Side-chain swaps in a nanobody against a Methylobacterium DUF6894 protein

The binder covers a surface where a helix lies beside short strands and their loops, with hydrophobic side chains in the middle and several acidic ones around the rim. The target is a DUF6894 family protein from an unclassified Methylobacterium, possibly just one domain of it. All structures and binding outcomes here are computed predictions, with nothing measured.

Target sequence: MSRFFFNVYDGVSAPDDTGTELANWQDARVAAINLAGSILRDEAHRIALSDEWHIEVTDERGLTLFRFDLFSTLSPVLTGGHGRSLDPFRR

Starting nanobody: QVQLVESGGGVVQPGRSLRLSCAASGSISILFEMGWYRQAPGKQRELVASILSFPGIPNYADSVKGRFTISRDNSKNTMYLQMNSLKPEDTAVYYCYAKAYYRSSSGSTVRENYWGQGTQVTVSS

This is the structural model for those sequences.
Amino acid sequence: MSRFFFNVYDGVSAPDDTGTELANWQDARVAAINLAGSILRDEAHRIALSDEWHIEVTDERGLTLFRFDLFSTLSPVLTGGHGRSLDPFRR
Amino acid sequence: QVQLVESGGGVVQPGRSLRLSCAASGSISILFEMGWYRQAPGKQRELVASILSFPGIPNYADSVKGRFTISRDNSKNTMYLQMNSLKPEDTAVYYCYAKAYYRSSSGSTVRENYWGQGTQVTVSS
Repeated sequence: MSRFFFNVYDGVSAPDDTGTELANWQDARVAAINLAGSILRDEAHRIALSDEWHIEVTDERGLTLFRFDLFSTLSPVLTGGHGRSLDPFRR
Repeated sequence: QVQLVESGGGVVQPGRSLRLSCAASGSISILFEMGWYRQAPGKQRELVASILSFPGIPNYADSVKGRFTISRDNSKNTMYLQMNSLKPEDTAVYYCYAKAYYRSSSGSTVRENYWGQGTQVTVSS
């Protein structure tokens, strides 16, 4: 049994500080994929279309074992021309 | 806010069985994991069994494999630990735990860990 840490990074989230005991890293990979899927399914109303976030799985030493990046891209047509287009100091 | 309530602990003779229950109440967004830890006097708290919400894969400590079975009833947010062939070394306080994720209204993902108050299991010969 090893301890794996499931970190969801979206710019502000705190890291997993307790971890999860699993038999191996393959079980941790499947768990991370299912976590990402649950967020997409159950929190869809809170995910912006131009949002990007990732899940990072580490071991107990903090070594990154694998990472999943998730992206969505919103057409400029849907941003009404007000997006990030003209003022680079606006974030 | 989630509350975990354990039940089913008690005193039994070696070789007998017990079934622990852990009911989760309150608002749960994304339940990632539920499980049981135990702590015997003078020992460190140790994982007994856990189960992921998806794909529902259980994990067991080597000391309980083949004797204990963890399961979930997702419709009731309740987890069970069936403990068969109990031994004196299984004597401990058993704690239910849960790990959940949710996205805040500000768009951040928050992880929360929940612990029950514990239930005593005593296996005496």

Numbering runs sequentially along each chain and follows no antibody scheme. Swaps are always in the binder, and the parent is the best design so far.

The first variant is F32L/F54W. Phe32 in CDR1 rests against the target's Phe6, Ala31 and Leu35, while Phe54 in CDR2 lies on its Asn34. The predicted grip loosens, and the variant has no reliable pose. Leucine may underfill the hydrophobic patch or tryptophan may crowd the helix, but the two cannot be separated.

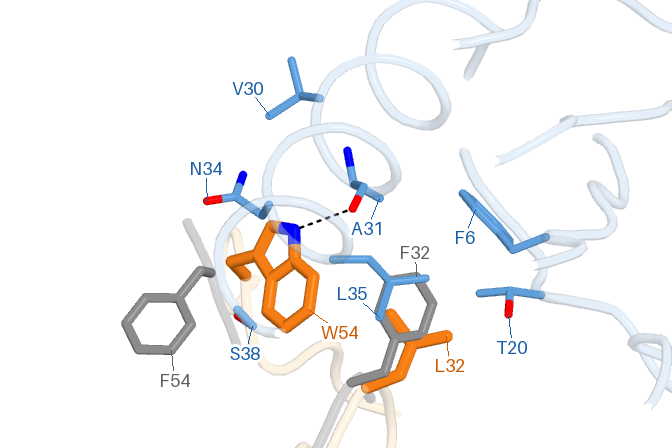
F32L/F54W near target Phe6, Ala31, Asn34 and Leu35, with old side chains gray, new ones orange and target residues blue. Each close-up shows one of several predicted models, with close polar atoms joined by dashes; the text counts only contacts that most of the models share.

I30L/P55Y changes two residues facing the target's helix: Ile30 in CDR1 sits on Ser38 and Ile39, and Pro55 in CDR2 on Val30. The pair impairs predicted binding. The pose is uncertain, though altered branching at 30 or loss of proline's stiffness could spoil the fit.

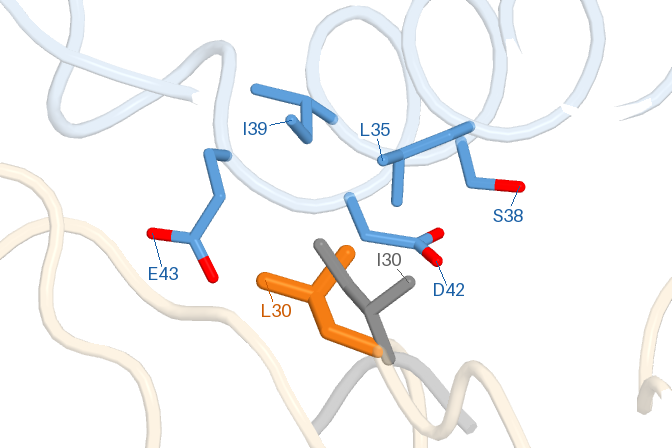
I30L beside target Leu35, Ser38, Ile39, Asp42 and Glu43.

I30K puts a long, charged side chain at that same contact with target Ser38 and Ile39. In the model, it engages the target less strongly than the parent. No dependable pose emerges. Despite the acidic residues nearby, the spot probably suits isoleucine's compact, branched shape.

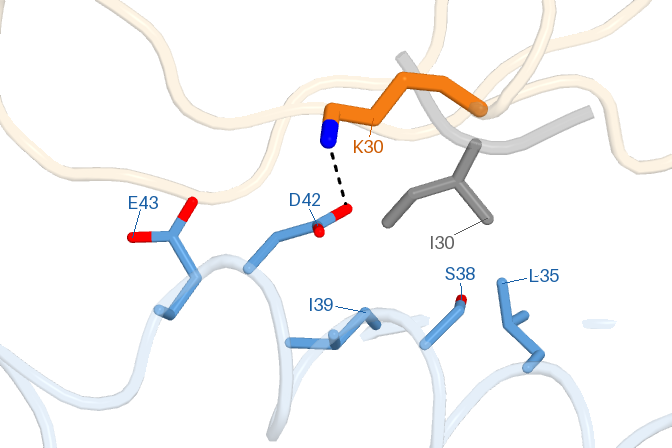
I30K with target Ser38, Ile39, Asp42 and Glu43.

L52R replaces the CDR2 leucine that leans on target Leu22. This one is dropped, as it is predicted to bind worse. Its placement is unresolved, but a bulky, charged group is plausibly a poor substitute in a leucine-to-leucine contact.

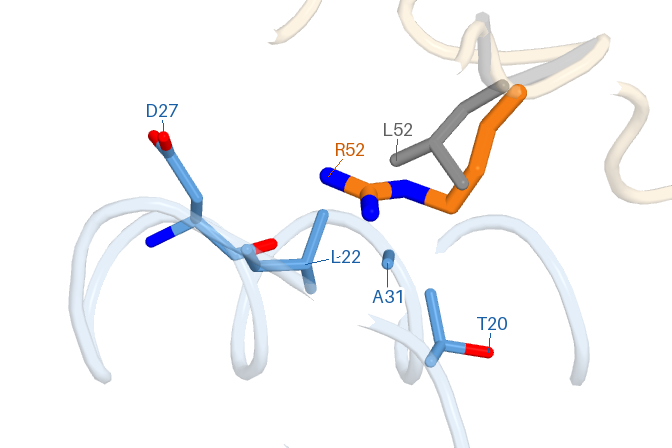
L52R, laid onto the earlier design's pose, near target Thr20, Leu22, Asp27 and Ala31.

Y101M removes a CDR3 tyrosine that hydrogen-bonds to the backbone of target Phe6 and lies against Val8 and Leu35. The binder is expected to hold the target less avidly than the parent. The model cannot place it firmly. Methionine has neither the ring nor the hydroxyl, and either loss could matter.

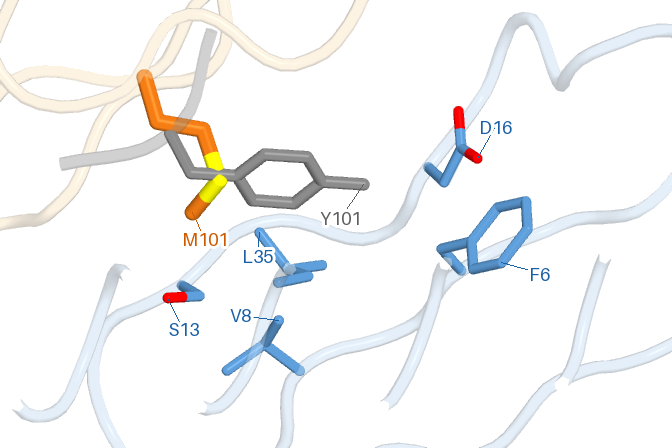
Y101M among target Phe6, Val8 and Leu35.

F32M/R111K revisits the ring on target Phe6, Ala31 and Leu35. It also changes Arg111 in CDR3, which forms salt bridges with target Asp16 and Asp17 and a hydrogen bond to the Pro15 backbone. The modelled grip weakens, leaving no trustworthy pose. Lysine keeps the charge, so the missing ring is a reasonable suspect, though unproven.

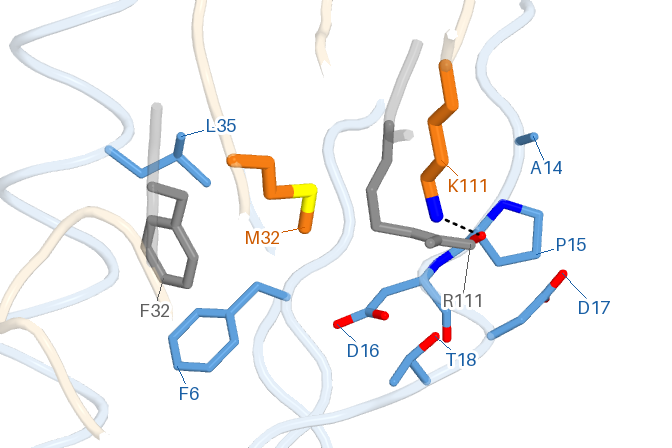
F32M/R111K with target Phe6, Pro15, Asp16, Asp17 and Leu35.

F32Y adds only a hydroxyl to the ring that meets target Phe6, Ala31 and Leu35. Predicted binding suffers. The pose is again unclear, but this lone swap suggests a snug, nonpolar site with little room for a polar tip.

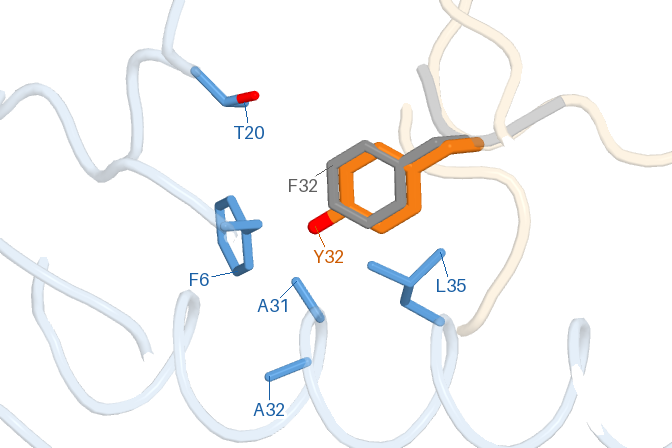
F32Y near target Phe6, Thr20, Ala31 and Leu35.

In S104I/S108G, both in CDR3, the outgoing Ser104 grazes target Arg46 and Ser108 rests on Val12. The variant is predicted to engage about as strongly as the parent, which stays. Ile104 finds no lasting partner, Gly108 only brushes Asp10 and Val12, and the binder's Arg103 loses its salt bridge to Asp10. These contacts seem to carry little weight.

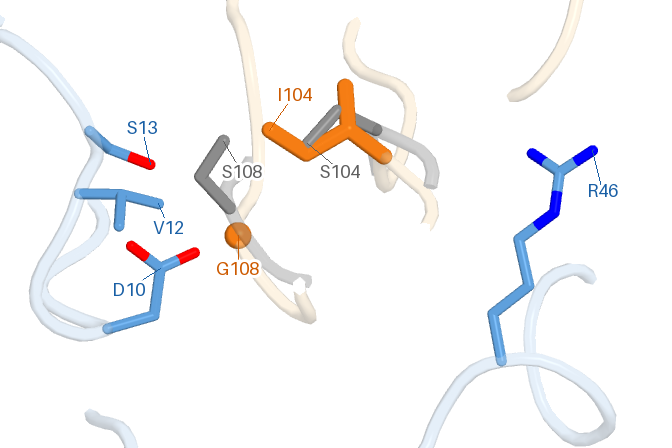
S104I/S108G beside target Asp10, Val12, Ser13 and Arg46.

I57L reshapes a CDR2 side chain that just reaches target Asp27. It is a keeper, predicted to bind better, and becomes the parent. Leu57 now settles against Asp27, probably because branching farther from the backbone brings its bulk closer to the helix.

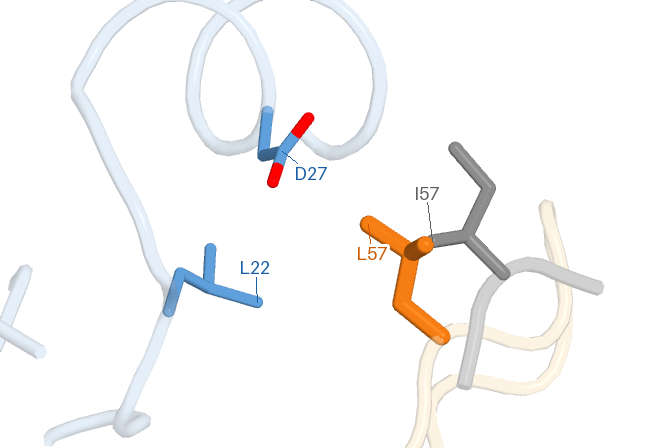
I57L next to target Leu22 and Asp27.

F32I/Y101M takes away both rings that flank target Leu35, along with the tyrosine's hydrogen bond to the Phe6 backbone. Modelled binding is far weaker than the parent's. There is no credible pose, and the size of the loss is consistent with these aromatics forming the core of the interface.

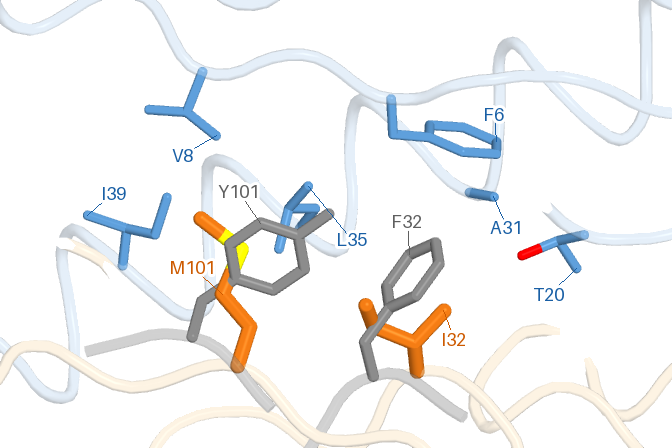
F32I/Y101M around target Phe6, Val8, Ala31 and Leu35.

E33R/G107D reverses the charge of Glu33 in CDR1, which touches and hydrogen-bonds to target Thr20. It also adds an acid at Gly107 in CDR3, which skims target Asp10 and Arg46. The predicted grip loosens greatly, and the pose is undetermined. Arginine may break the Thr20 bond, or aspartate may strain the loop or repel Asp10.

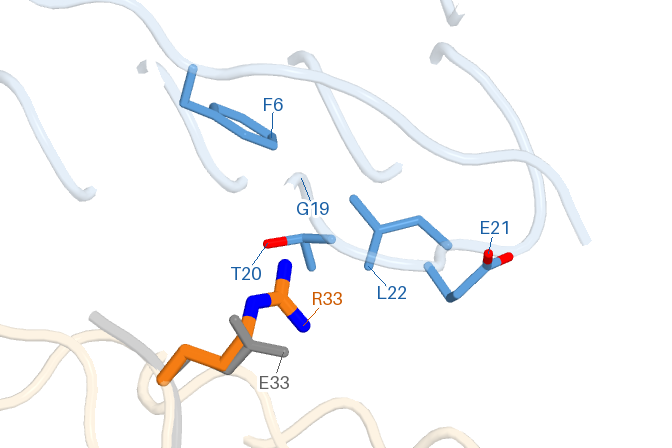
E33R, laid onto the earlier design's pose, near target Gly19, Thr20 and Glu21.

R111S shortens the arginine that, in this parent, lies on target Asp16, pairs with Asp17 and bonds to the Pro15 backbone. It improves predicted binding and is carried forward. Ser111 hardly reaches Asp16, but the binder's Val110 gains a contact with Ala14 and its Thr109 a hydrogen bond to Arg46. Meanwhile, binder Ile30 and Arg103 leave Glu43, and Arg103 loses a backbone bond to Arg46 while sitting close to its like charge. A small residue may let CDR3 reseat in a way that outweighs the lost salt bridge.

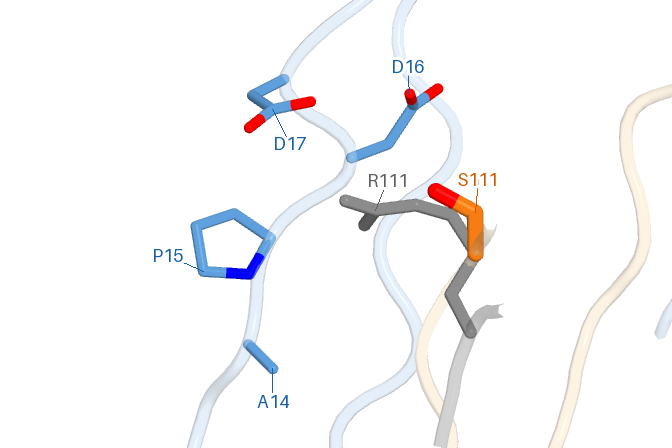
R111S beside target Ala14, Pro15, Asp16 and Asp17.

S29T/N113G alters Ser29 in CDR1, at the fringe of target Asp42 and Glu43, and Asn113 in CDR3, which touches and hydrogen-bonds to target Thr18. Predicted engagement is about equal to the parent's, so neither swap is retained. Thr29 remains marginal and Gly113 loses steady contact, which suggests the Thr18 bond is dispensable.

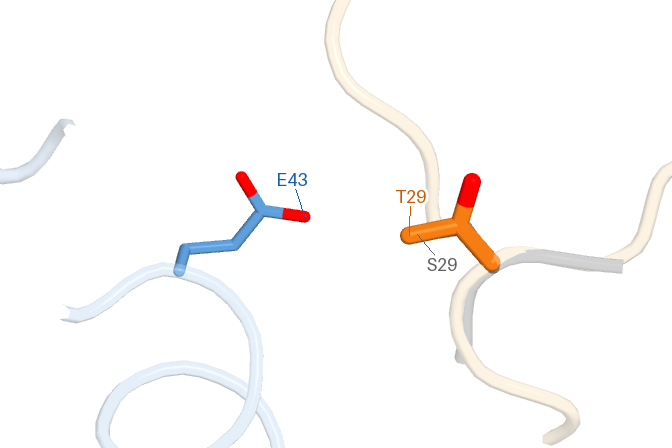
S29T near target Glu43.

S106G/S108A removes two CDR3 hydroxyls. Ser106 grazes target Val12, while Ser108 rests on it and bonds to its backbone. The pair is predicted to bind better and joins the parent. Ala108 keeps the Val12 contact, and Gly106 stays peripheral. The binder's Ser111 gains a hydrogen bond to Asp16, while its Thr109 loses those to Asp10 and Arg46. A methyl may suit the nonpolar valine, or glycine may relax the turn, but neither swap is isolated.

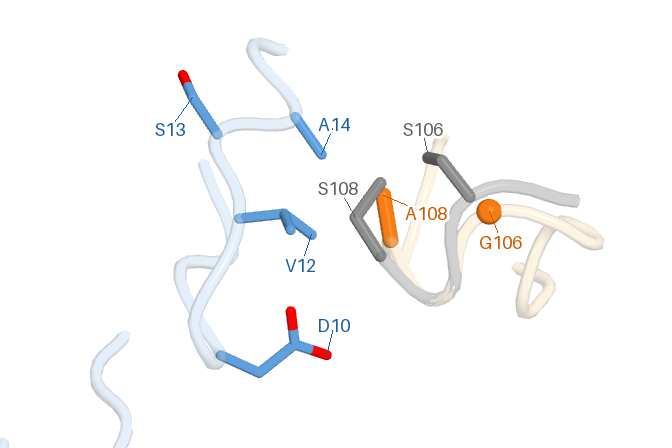
S106G/S108A with target Asp10, Val12, Ser13 and Ala14.

F54Q/E112Y changes the ring on target Asn34 and a CDR3 glutamate with no consistent target partner. The binder is expected to hold on more avidly, and this becomes the parent. Gln54 still lies against Asn34, and Tyr112 likewise has no steady partner. The contacts do not explain the gain, although an amide may suit the polar asparagine, and shedding a negative charge may help near an acidic target.

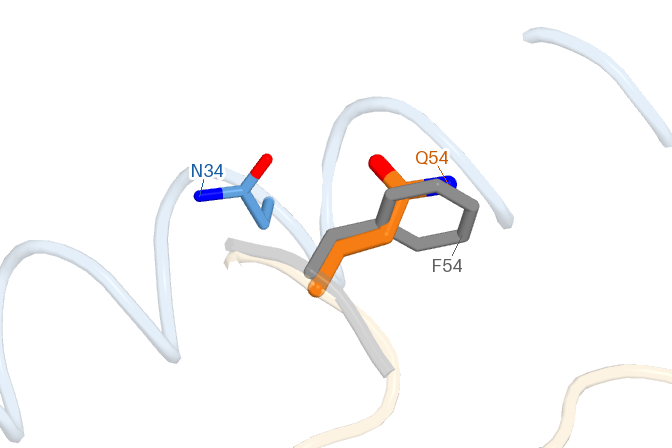
F54Q against target Asn34.

S111Y/N113S enlarges Ser111, now only lightly touching target Asp16, and shortens Asn113, which rests on target Thr18. The computed grip slackens, and the parent stands. Tyr111 spreads over Asp16 and Thr18, but Ser113 loses contact and the binder's Val110 leaves Ala14. Since glycine at 113 is tolerated in the S29T/N113G variant, bulk at 111 is the likelier cause.

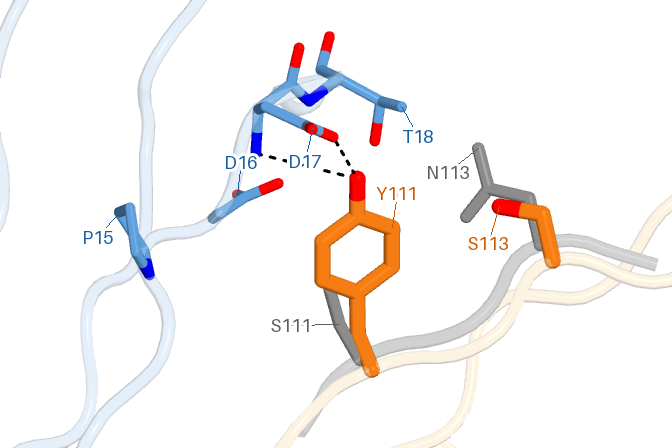
S111Y/N113S near target Pro15, Asp16, Asp17 and Thr18.

T109I makes the CDR3 residue on target Val8 fully hydrophobic. Predicted binding barely moves, and the swap is not kept. Ile109 reaches Ile39 as well as Val8, the binder's Arg103 gains a salt bridge with Glu43, and its Ala108 meets Ser13. Why these additions bring no benefit is unclear.

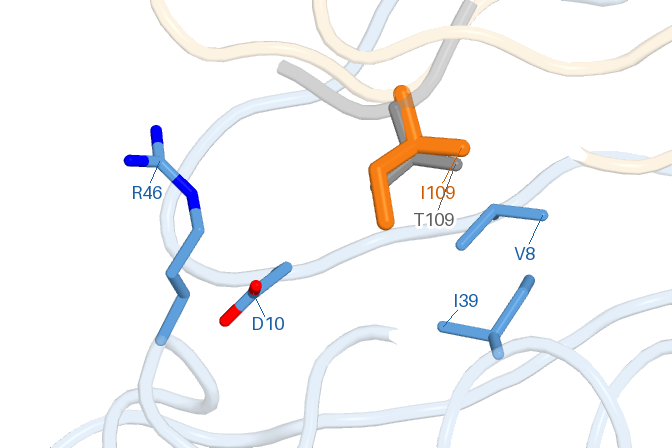
T109I with target Val8, Asp10, Ile39 and Arg46.

The best design overall carries F54Q/I57L/S106G/S108A/R111S/E112Y. It is predicted to bind far better than the start, with moderate confidence in the modelled interface.

Final nanobody: QVQLVESGGGVVQPGRSLRLSCAASGSISILFEMGWYRQAPGKQRELVASILSQPGLPNYADSVKGRFTISRDNSKNTMYLQMNSLKPEDTAVYYCYAKAYYRSSGGATVSYNYWGQGTQVTVSS

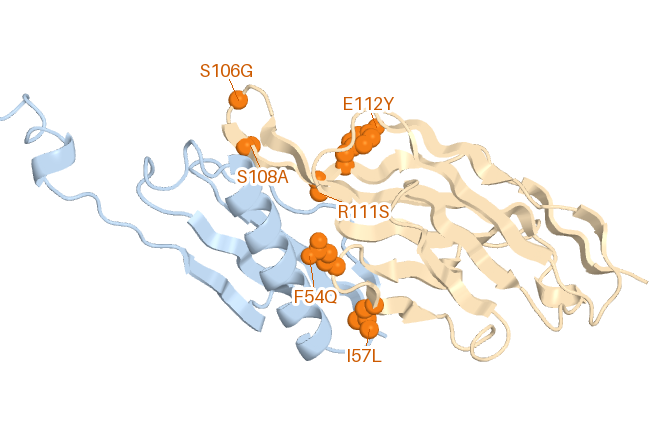
The whole final complex, with the target pale blue, the binder pale orange and side chains that differ from the start as orange spheres.

The predictions favor an aromatic core on this target: binder Phe32 against Phe6, Ala31 and Leu35, and binder Tyr101 on Val8 and Leu35 with its bond to the Phe6 backbone. Around it they favor aliphatic side chains, with binder Ile30 on Ser38 and Ile39, Leu52 on Leu22, and Leu57 on Asp27. The final model also keeps binder Glu33 bonded to Thr20 and Lys99 paired with Asp16, though neither is tested alone.

Along the target's loop from Val12 to Asp17, the predictions favor small binder residues: serine at 111 and, as a pair, glycine at 106 with alanine at 108. Gln54 and Tyr112 are likewise supported only together. They argue against positive charge at 30 or 52, a hydroxyl on the ring at 32, removal of either core ring and, less certainly, bulk at 111. An extra contact or salt bridge at the rim is no guarantee of stronger predicted binding.